# Nanobody mutations at the surface of a cyanobacterial toxin

An arginine projects from a strand of the target, a cytotoxic translational repressor from a Cyanophyceae toxin-antitoxin system, amid hydrophobic side chains and other arginines. The binder is a nanobody directed at this surface. All structures and changes in binding described here are computed, not measured.

Target sequence: MSIEVRYMRSFLADLRNIEDSAFQYVHNFVFVEFVEKPQLHCLPKLRQIDREGIFYRFTIDNYLIGIELKGEIVKFIRIIPMPDV

Starting nanobody: EVQLVESGGGVVQPGRSLRLSCAASGFTISDYYMHWVRQAPGKGLEWIGNIYPDGEIEYNPSLKSLVTISRDDSTNTLYLQMNSLRAEDTAIYYCARFSLHDEPGGRLHYWGKGTLVTVSS

Numbering is sequential along each chain. The strand arginine, target Arg57, initially hydrogen-bonds to binder Tyr33, while acidic binder residues pair with target Arg47 and Arg51. Each step mutates the parent sequence, meaning the best binder so far.

## Y52F/P53F

After Y52F/P53F, the binder is predicted to bind much more tightly. In CDR2, Phe52 keeps the tyrosine's contact with target Arg47 and adds Ile49 and Arg57. Phe53 covers the target loop from Gln48 to Arg51, giving up a backbone hydrogen bond, and binder Glu58 gains a salt bridge to target Arg57. Broader packing plausibly explains the gain, and both mutations enter the parent sequence.

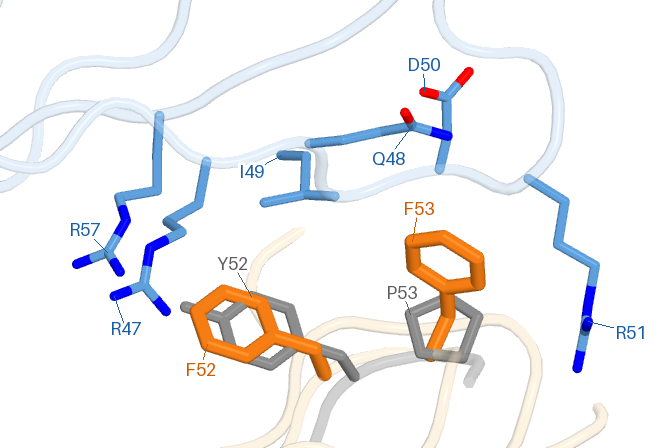
Y52F/P53F beside target Arg47 to Arg51 and Arg57, with old side chains gray, new ones orange and target residues blue. Here and below, any dashes link polar atoms that lie close in one sampled model; the text goes by what most predictions agree on, which may be fewer bonds.

## Y33D/F52Y

With Y33D/F52Y, the binder is predicted to bind far less readily, and no reliable complex emerges. Aspartate lacks the ring that CDR1 Tyr33 lays against target Ile49 and Arg57, although the reversion at position 52 may also contribute. Neither mutation is kept.

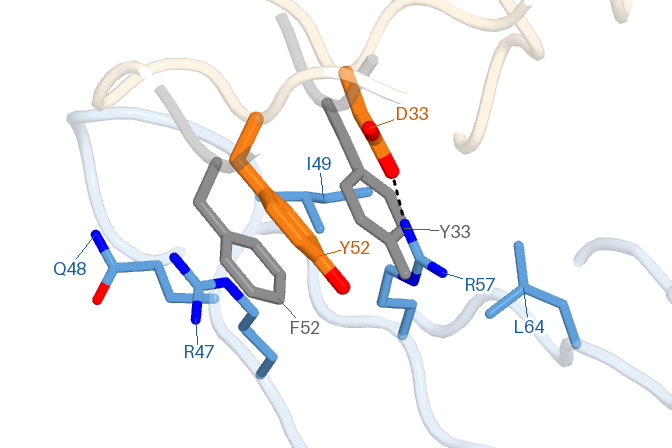
Y33D/F52Y near target Arg47, Ile49, Arg57 and Leu64.

## H109M

H109M leaves predicted affinity about level. Histidine and methionine at this CDR3 position both rest against target Ile80, suggesting that either serves here. The parent sequence retains histidine.

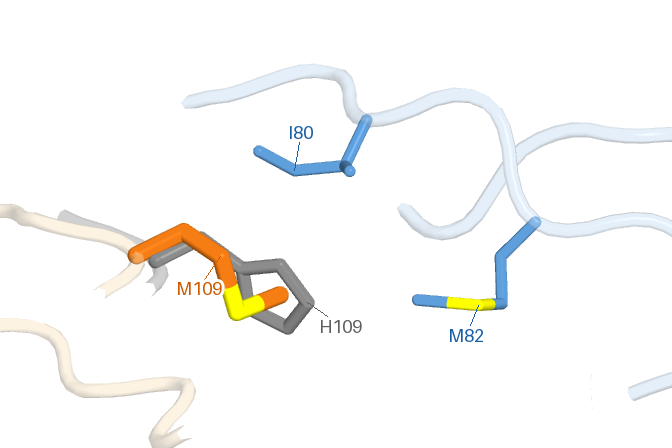
H109M beside target Ile80 and Met82.

## L108G

Following L108G, the modelled complex is less stable. CDR3 Leu108 lies against target Arg78, whereas glycine only grazes Arg78 and Ile80. Framework contacts with target Met82 and Asp84 also disappear. Reduced packing is the probable cost, and the mutation is set aside.

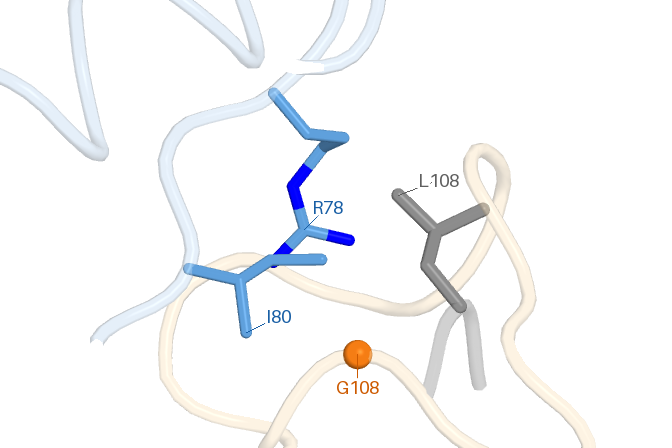
L108G beside target Arg78 and Ile80.

## I29V/L108G/H109M

After I29V/L108G/H109M, the binder is predicted to bind more tightly. CDR1 position 29 makes no lasting target contact before or after, Gly108 again loosens contact with target Arg78, and Met109 stays against Ile80. Elsewhere in CDR3, Asp102 now engages target Met8 and Ser10, and Gly106 gains a backbone hydrogen bond to Arg78.

The loop may settle differently in this combination, but no single mutation can be credited. All three are carried forward, including one that is unfavorable alone.

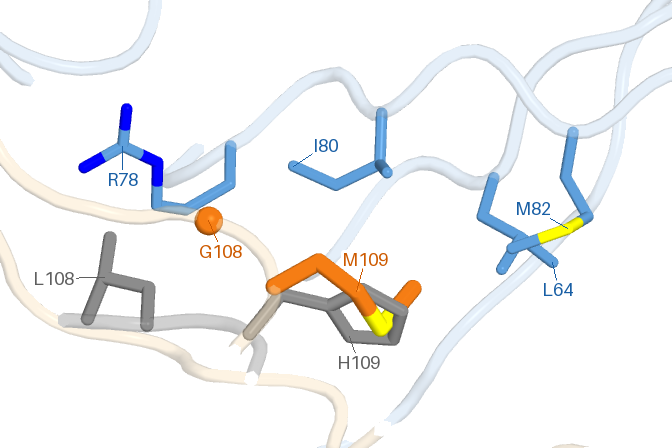
L108G/H109M near target Leu64, Arg78, Ile80 and Met82.

## F52N/D102S

Carrying F52N/D102S, the binder is expected to engage the target far less readily, and it cannot be placed with confidence. The smaller side chains may forfeit both Phe52's packing against target Arg47, Ile49 and Arg57 and Asp102's hydrogen bonding to target Ser10. The parent sequence stands.

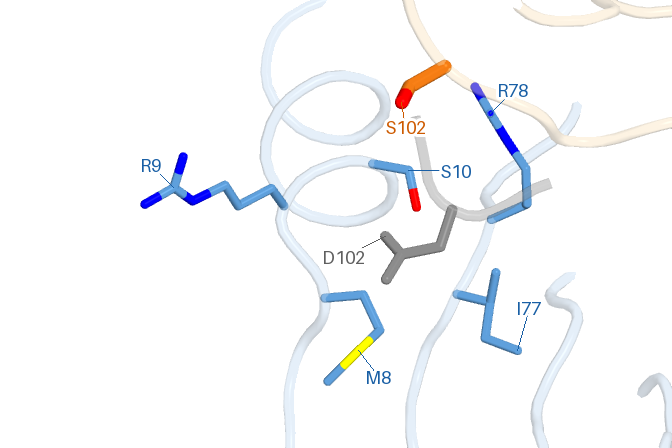
D102S, overlaid on the earlier pose, near target Met8, Arg9 and Ser10.

## H101E

H101E raises predicted affinity and joins the parent sequence. Both residues make a backbone hydrogen bond to target Arg78, and binder Asp102 loses a hydrogen bond to target Ser10, so the contacts do not explain the gain. A negative charge in CDR3 may simply suit this arginine-rich surface.

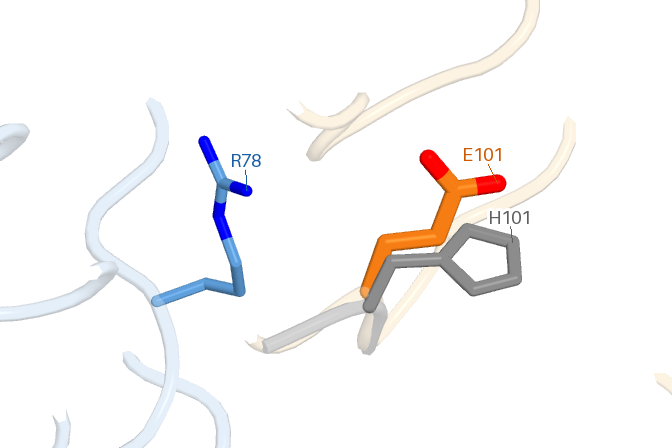
H101E beside target Arg78.

## Y33E/E101D

Following Y33E/E101D, the computed complex is far less stable. Binder Asp101 preserves the backbone bond to target Arg78. Glu33 forms a salt bridge with target Arg57, but both it and binder Phe52 lose contact with target Ile49, and framework contacts rearrange. Charge pairing seems a poor substitute for the tyrosine ring, though its effect is not isolated. The pair is dropped.

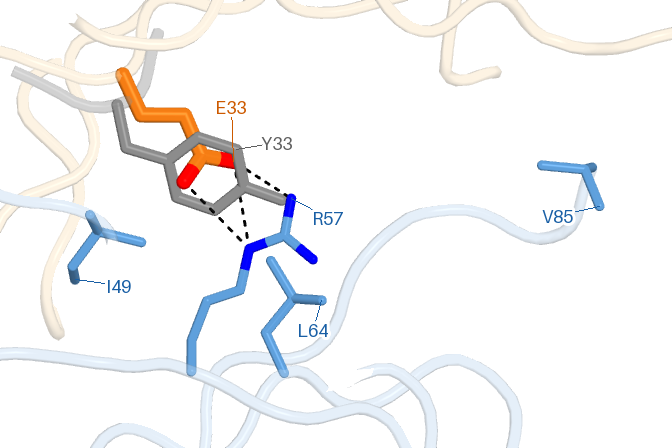
Y33E among target Ile49, Arg57, Leu64 and Val85.

## F98A/E101L

After F98A/E101L, the binder is expected to bind much more loosely, and its placement is uncertain. CDR3 Phe98 spans target Ile49, Leu64, Gly66 and Ile80, so alanine probably leaves a hydrophobic gap. Leu101 also removes the charge of the recently favored glutamate. Neither is retained.

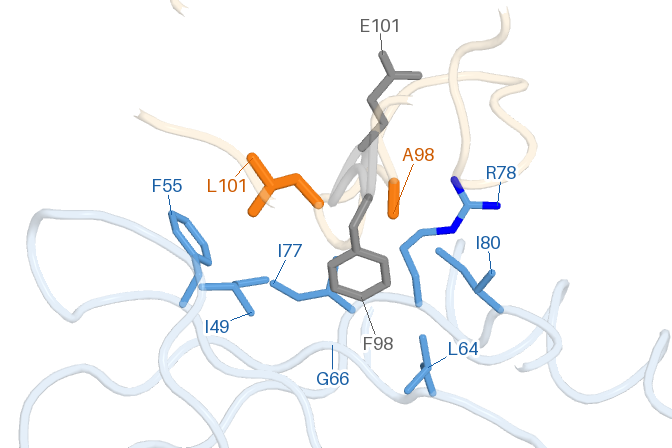
F98A/E101L near target Ile49, Leu64, Gly66, Arg78 and Ile80.

## D54T/S99L/L100P

With D54T/S99L/L100P, the binder is predicted to bind less readily. Thr54 gives up the salt bridge to target Arg47, and the pose shifts. Binder position 99, formerly peripheral, now meets target Ile49, Phe55, Gly66 and Ile77, while Pro100 keeps only Phe55 of the original leucine's partners. The new packing apparently fails to offset the losses, and the parent sequence is unchanged.

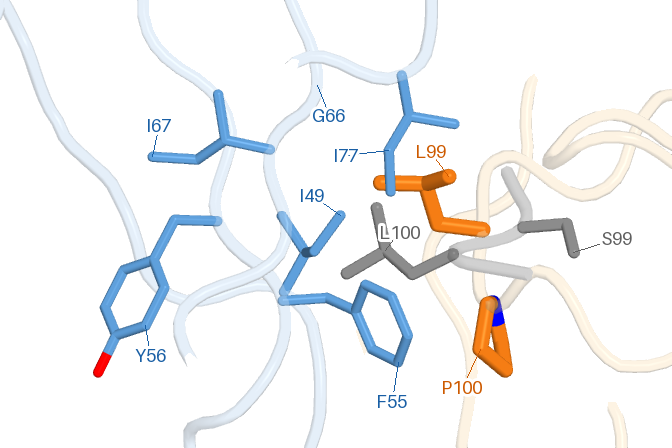
S99L/L100P near target Ile49, Phe55, Gly66 and Ile77, with the old binder overlaid on the new pose.

## D31R/F52H/F53T

D31R/F52H/F53T sharply lowers predicted affinity and yields no dependable pose. Binder Asp31 pairs with target Arg51, which an arginine could repel, and the more polar CDR2 residues probably cover the target's Arg47 to Arg51 loop less well than phenylalanines. All three are discarded.

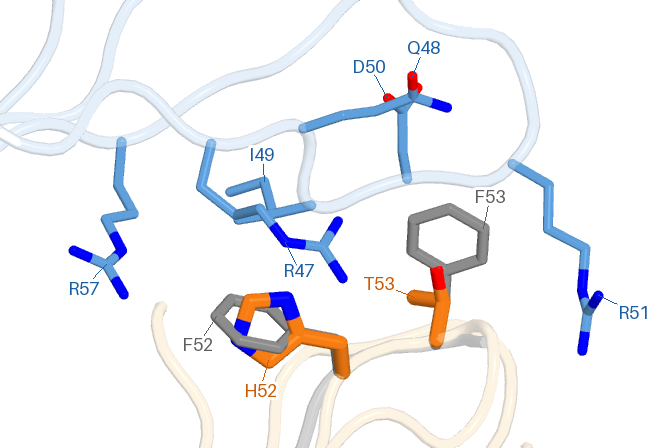
F52H/F53T, overlaid on the earlier pose, beside target Arg47 to Arg51 and Arg57.

## Y33W

Following Y33W, the modelled complex is much less stable. Tryptophan still contacts target Ile49 and Arg57 and also reaches Leu64, but lacks the hydrogen bond to Arg57. Binder Phe52 and Val37 separate from target Arg57 and Met82, respectively. Tyrosine's size and hydroxyl may both matter, and it stays.

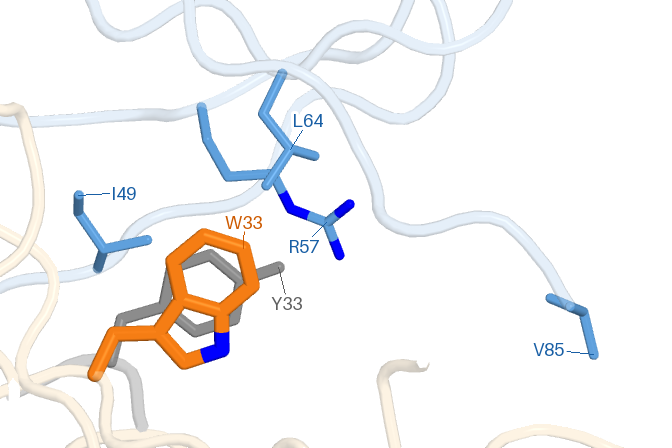
Y33W among target Ile49, Arg57, Leu64 and Val85.

## P104H

After P104H, the binder is predicted to bind about as before. Histidine loses the proline's contact with target Arg9, and other CDR3 contacts with Met8, Leu64 and Arg78 lapse. Binder Leu100 gains target Ile49 and Ile67, perhaps in compensation. The parent sequence keeps proline.

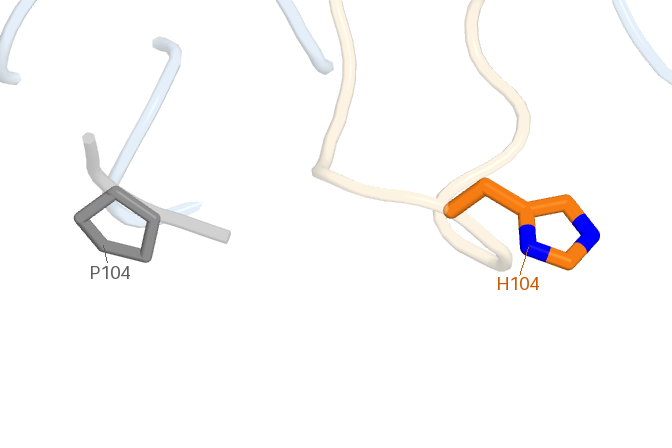
P104H, with the old binder overlaid on the new pose and no target residue near enough to draw.

## F53V/E103Q/G108I

Bearing F53V/E103Q/G108I, the binder is expected to bind far less readily. Of the target loop that Phe53 covers, valine reaches only Asp50. Binder position 103 remains marginal, while Ile108 gains packing against target Arg78 and Ile80. Lost loop coverage is a plausible cause, though replacing glycine could also constrain CDR3. None is adopted.

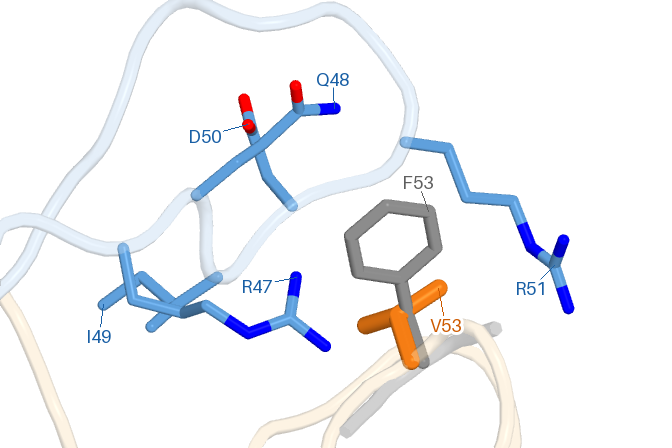
F53V beside target Arg47 to Arg51.

## H35W/E103Y/P104Y

H35W/E103Y/P104Y greatly reduces computed affinity. From previously glancing positions, Trp35 meets target Leu64 and Tyr103 meets target Ser10, Ile77 and Arg78. Tyr104 exchanges target Arg9 for Met8 and Phe55. However, the pose shifts, binder Tyr33 stops packing against target Arg57, and some framework contacts break. The added bulk may displace the binder, and the set is rejected.

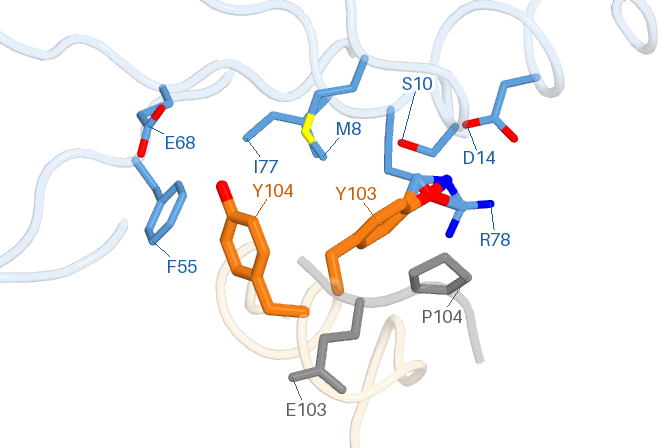
E103Y/P104Y near target Met8, Ser10, Phe55, Ile77 and Arg78, with the old binder overlaid on the new pose.

## D31W/E56L/L100F

Following D31W/E56L/L100F, the predicted complex is less stable. Trp31 and Leu56 replace salt bridges to target Arg51 and Arg47 with packing. Phe100 keeps target Phe55 and gains Ile49 but leaves Gly66, Ile77 and Arg78. Lost charge pairing or a poorer CDR3 fit could be responsible, and the parent sequence remains.

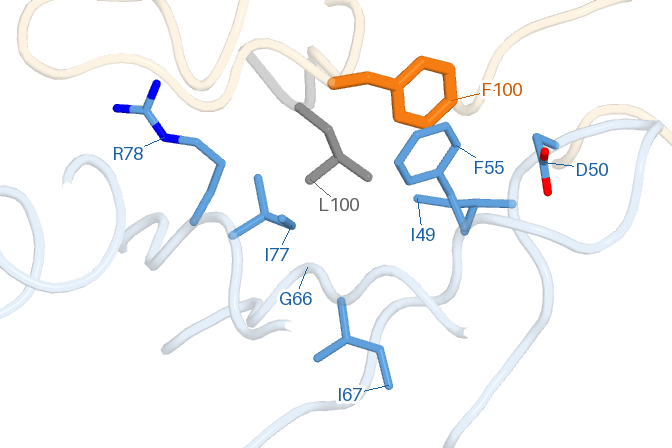
L100F near target Ile49, Phe55, Gly66, Ile77 and Arg78.

## I29V/Y52F/P53F/H101E/L108G/H109M

The best design overall combines these mutations. It is predicted to bind far better than the starting nanobody, through a confidently modelled interface.

Final nanobody: EVQLVESGGGVVQPGRSLRLSCAASGFTVSDYYMHWVRQAPGKGLEWIGNIFFDGEIEYNPSLKSLVTISRDDSTNTLYLQMNSLRAEDTAIYYCARFSLEDEPGGRGMYWGKGTLVTVSS

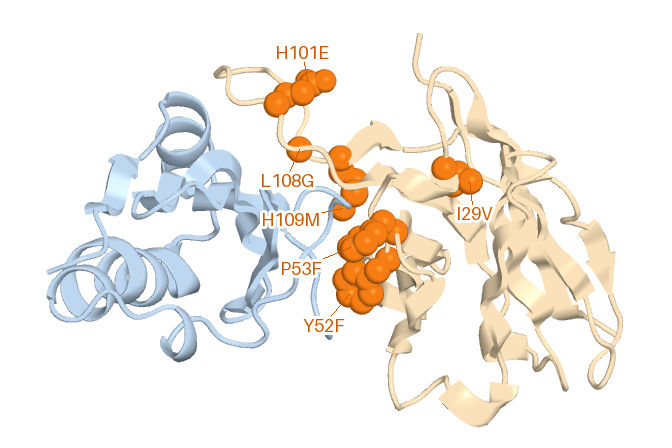
The whole final complex, with the target pale blue, the binder pale orange and side chains that differ from the start as orange spheres.

The predictions favor a binder that surrounds target Ile49 with well-fitted rings: tyrosine at position 33, which also hydrogen-bonds to target Arg57, and phenylalanines at 52, 53 and 98. Binder Leu100 extends this packing across the strands, while framework Val37, Trp47 and Trp111 cover target Met82.

Around that core, they favor acidic side chains, with binder Asp31 facing target Arg51, Asp54 and Glu56 facing Arg47, Glu58 facing Arg57, and Glu101 near Arg78. Binder Gly108 is favored only as introduced with Val29 and Met109.

The predictions argue against replacing binder Tyr33, even with a larger ring. On the less direct evidence of combined mutations, they also disfavor shrinking the phenylalanines, removing acidic partners of the target's arginines, and adding bulk that creates contacts while shifting the pose.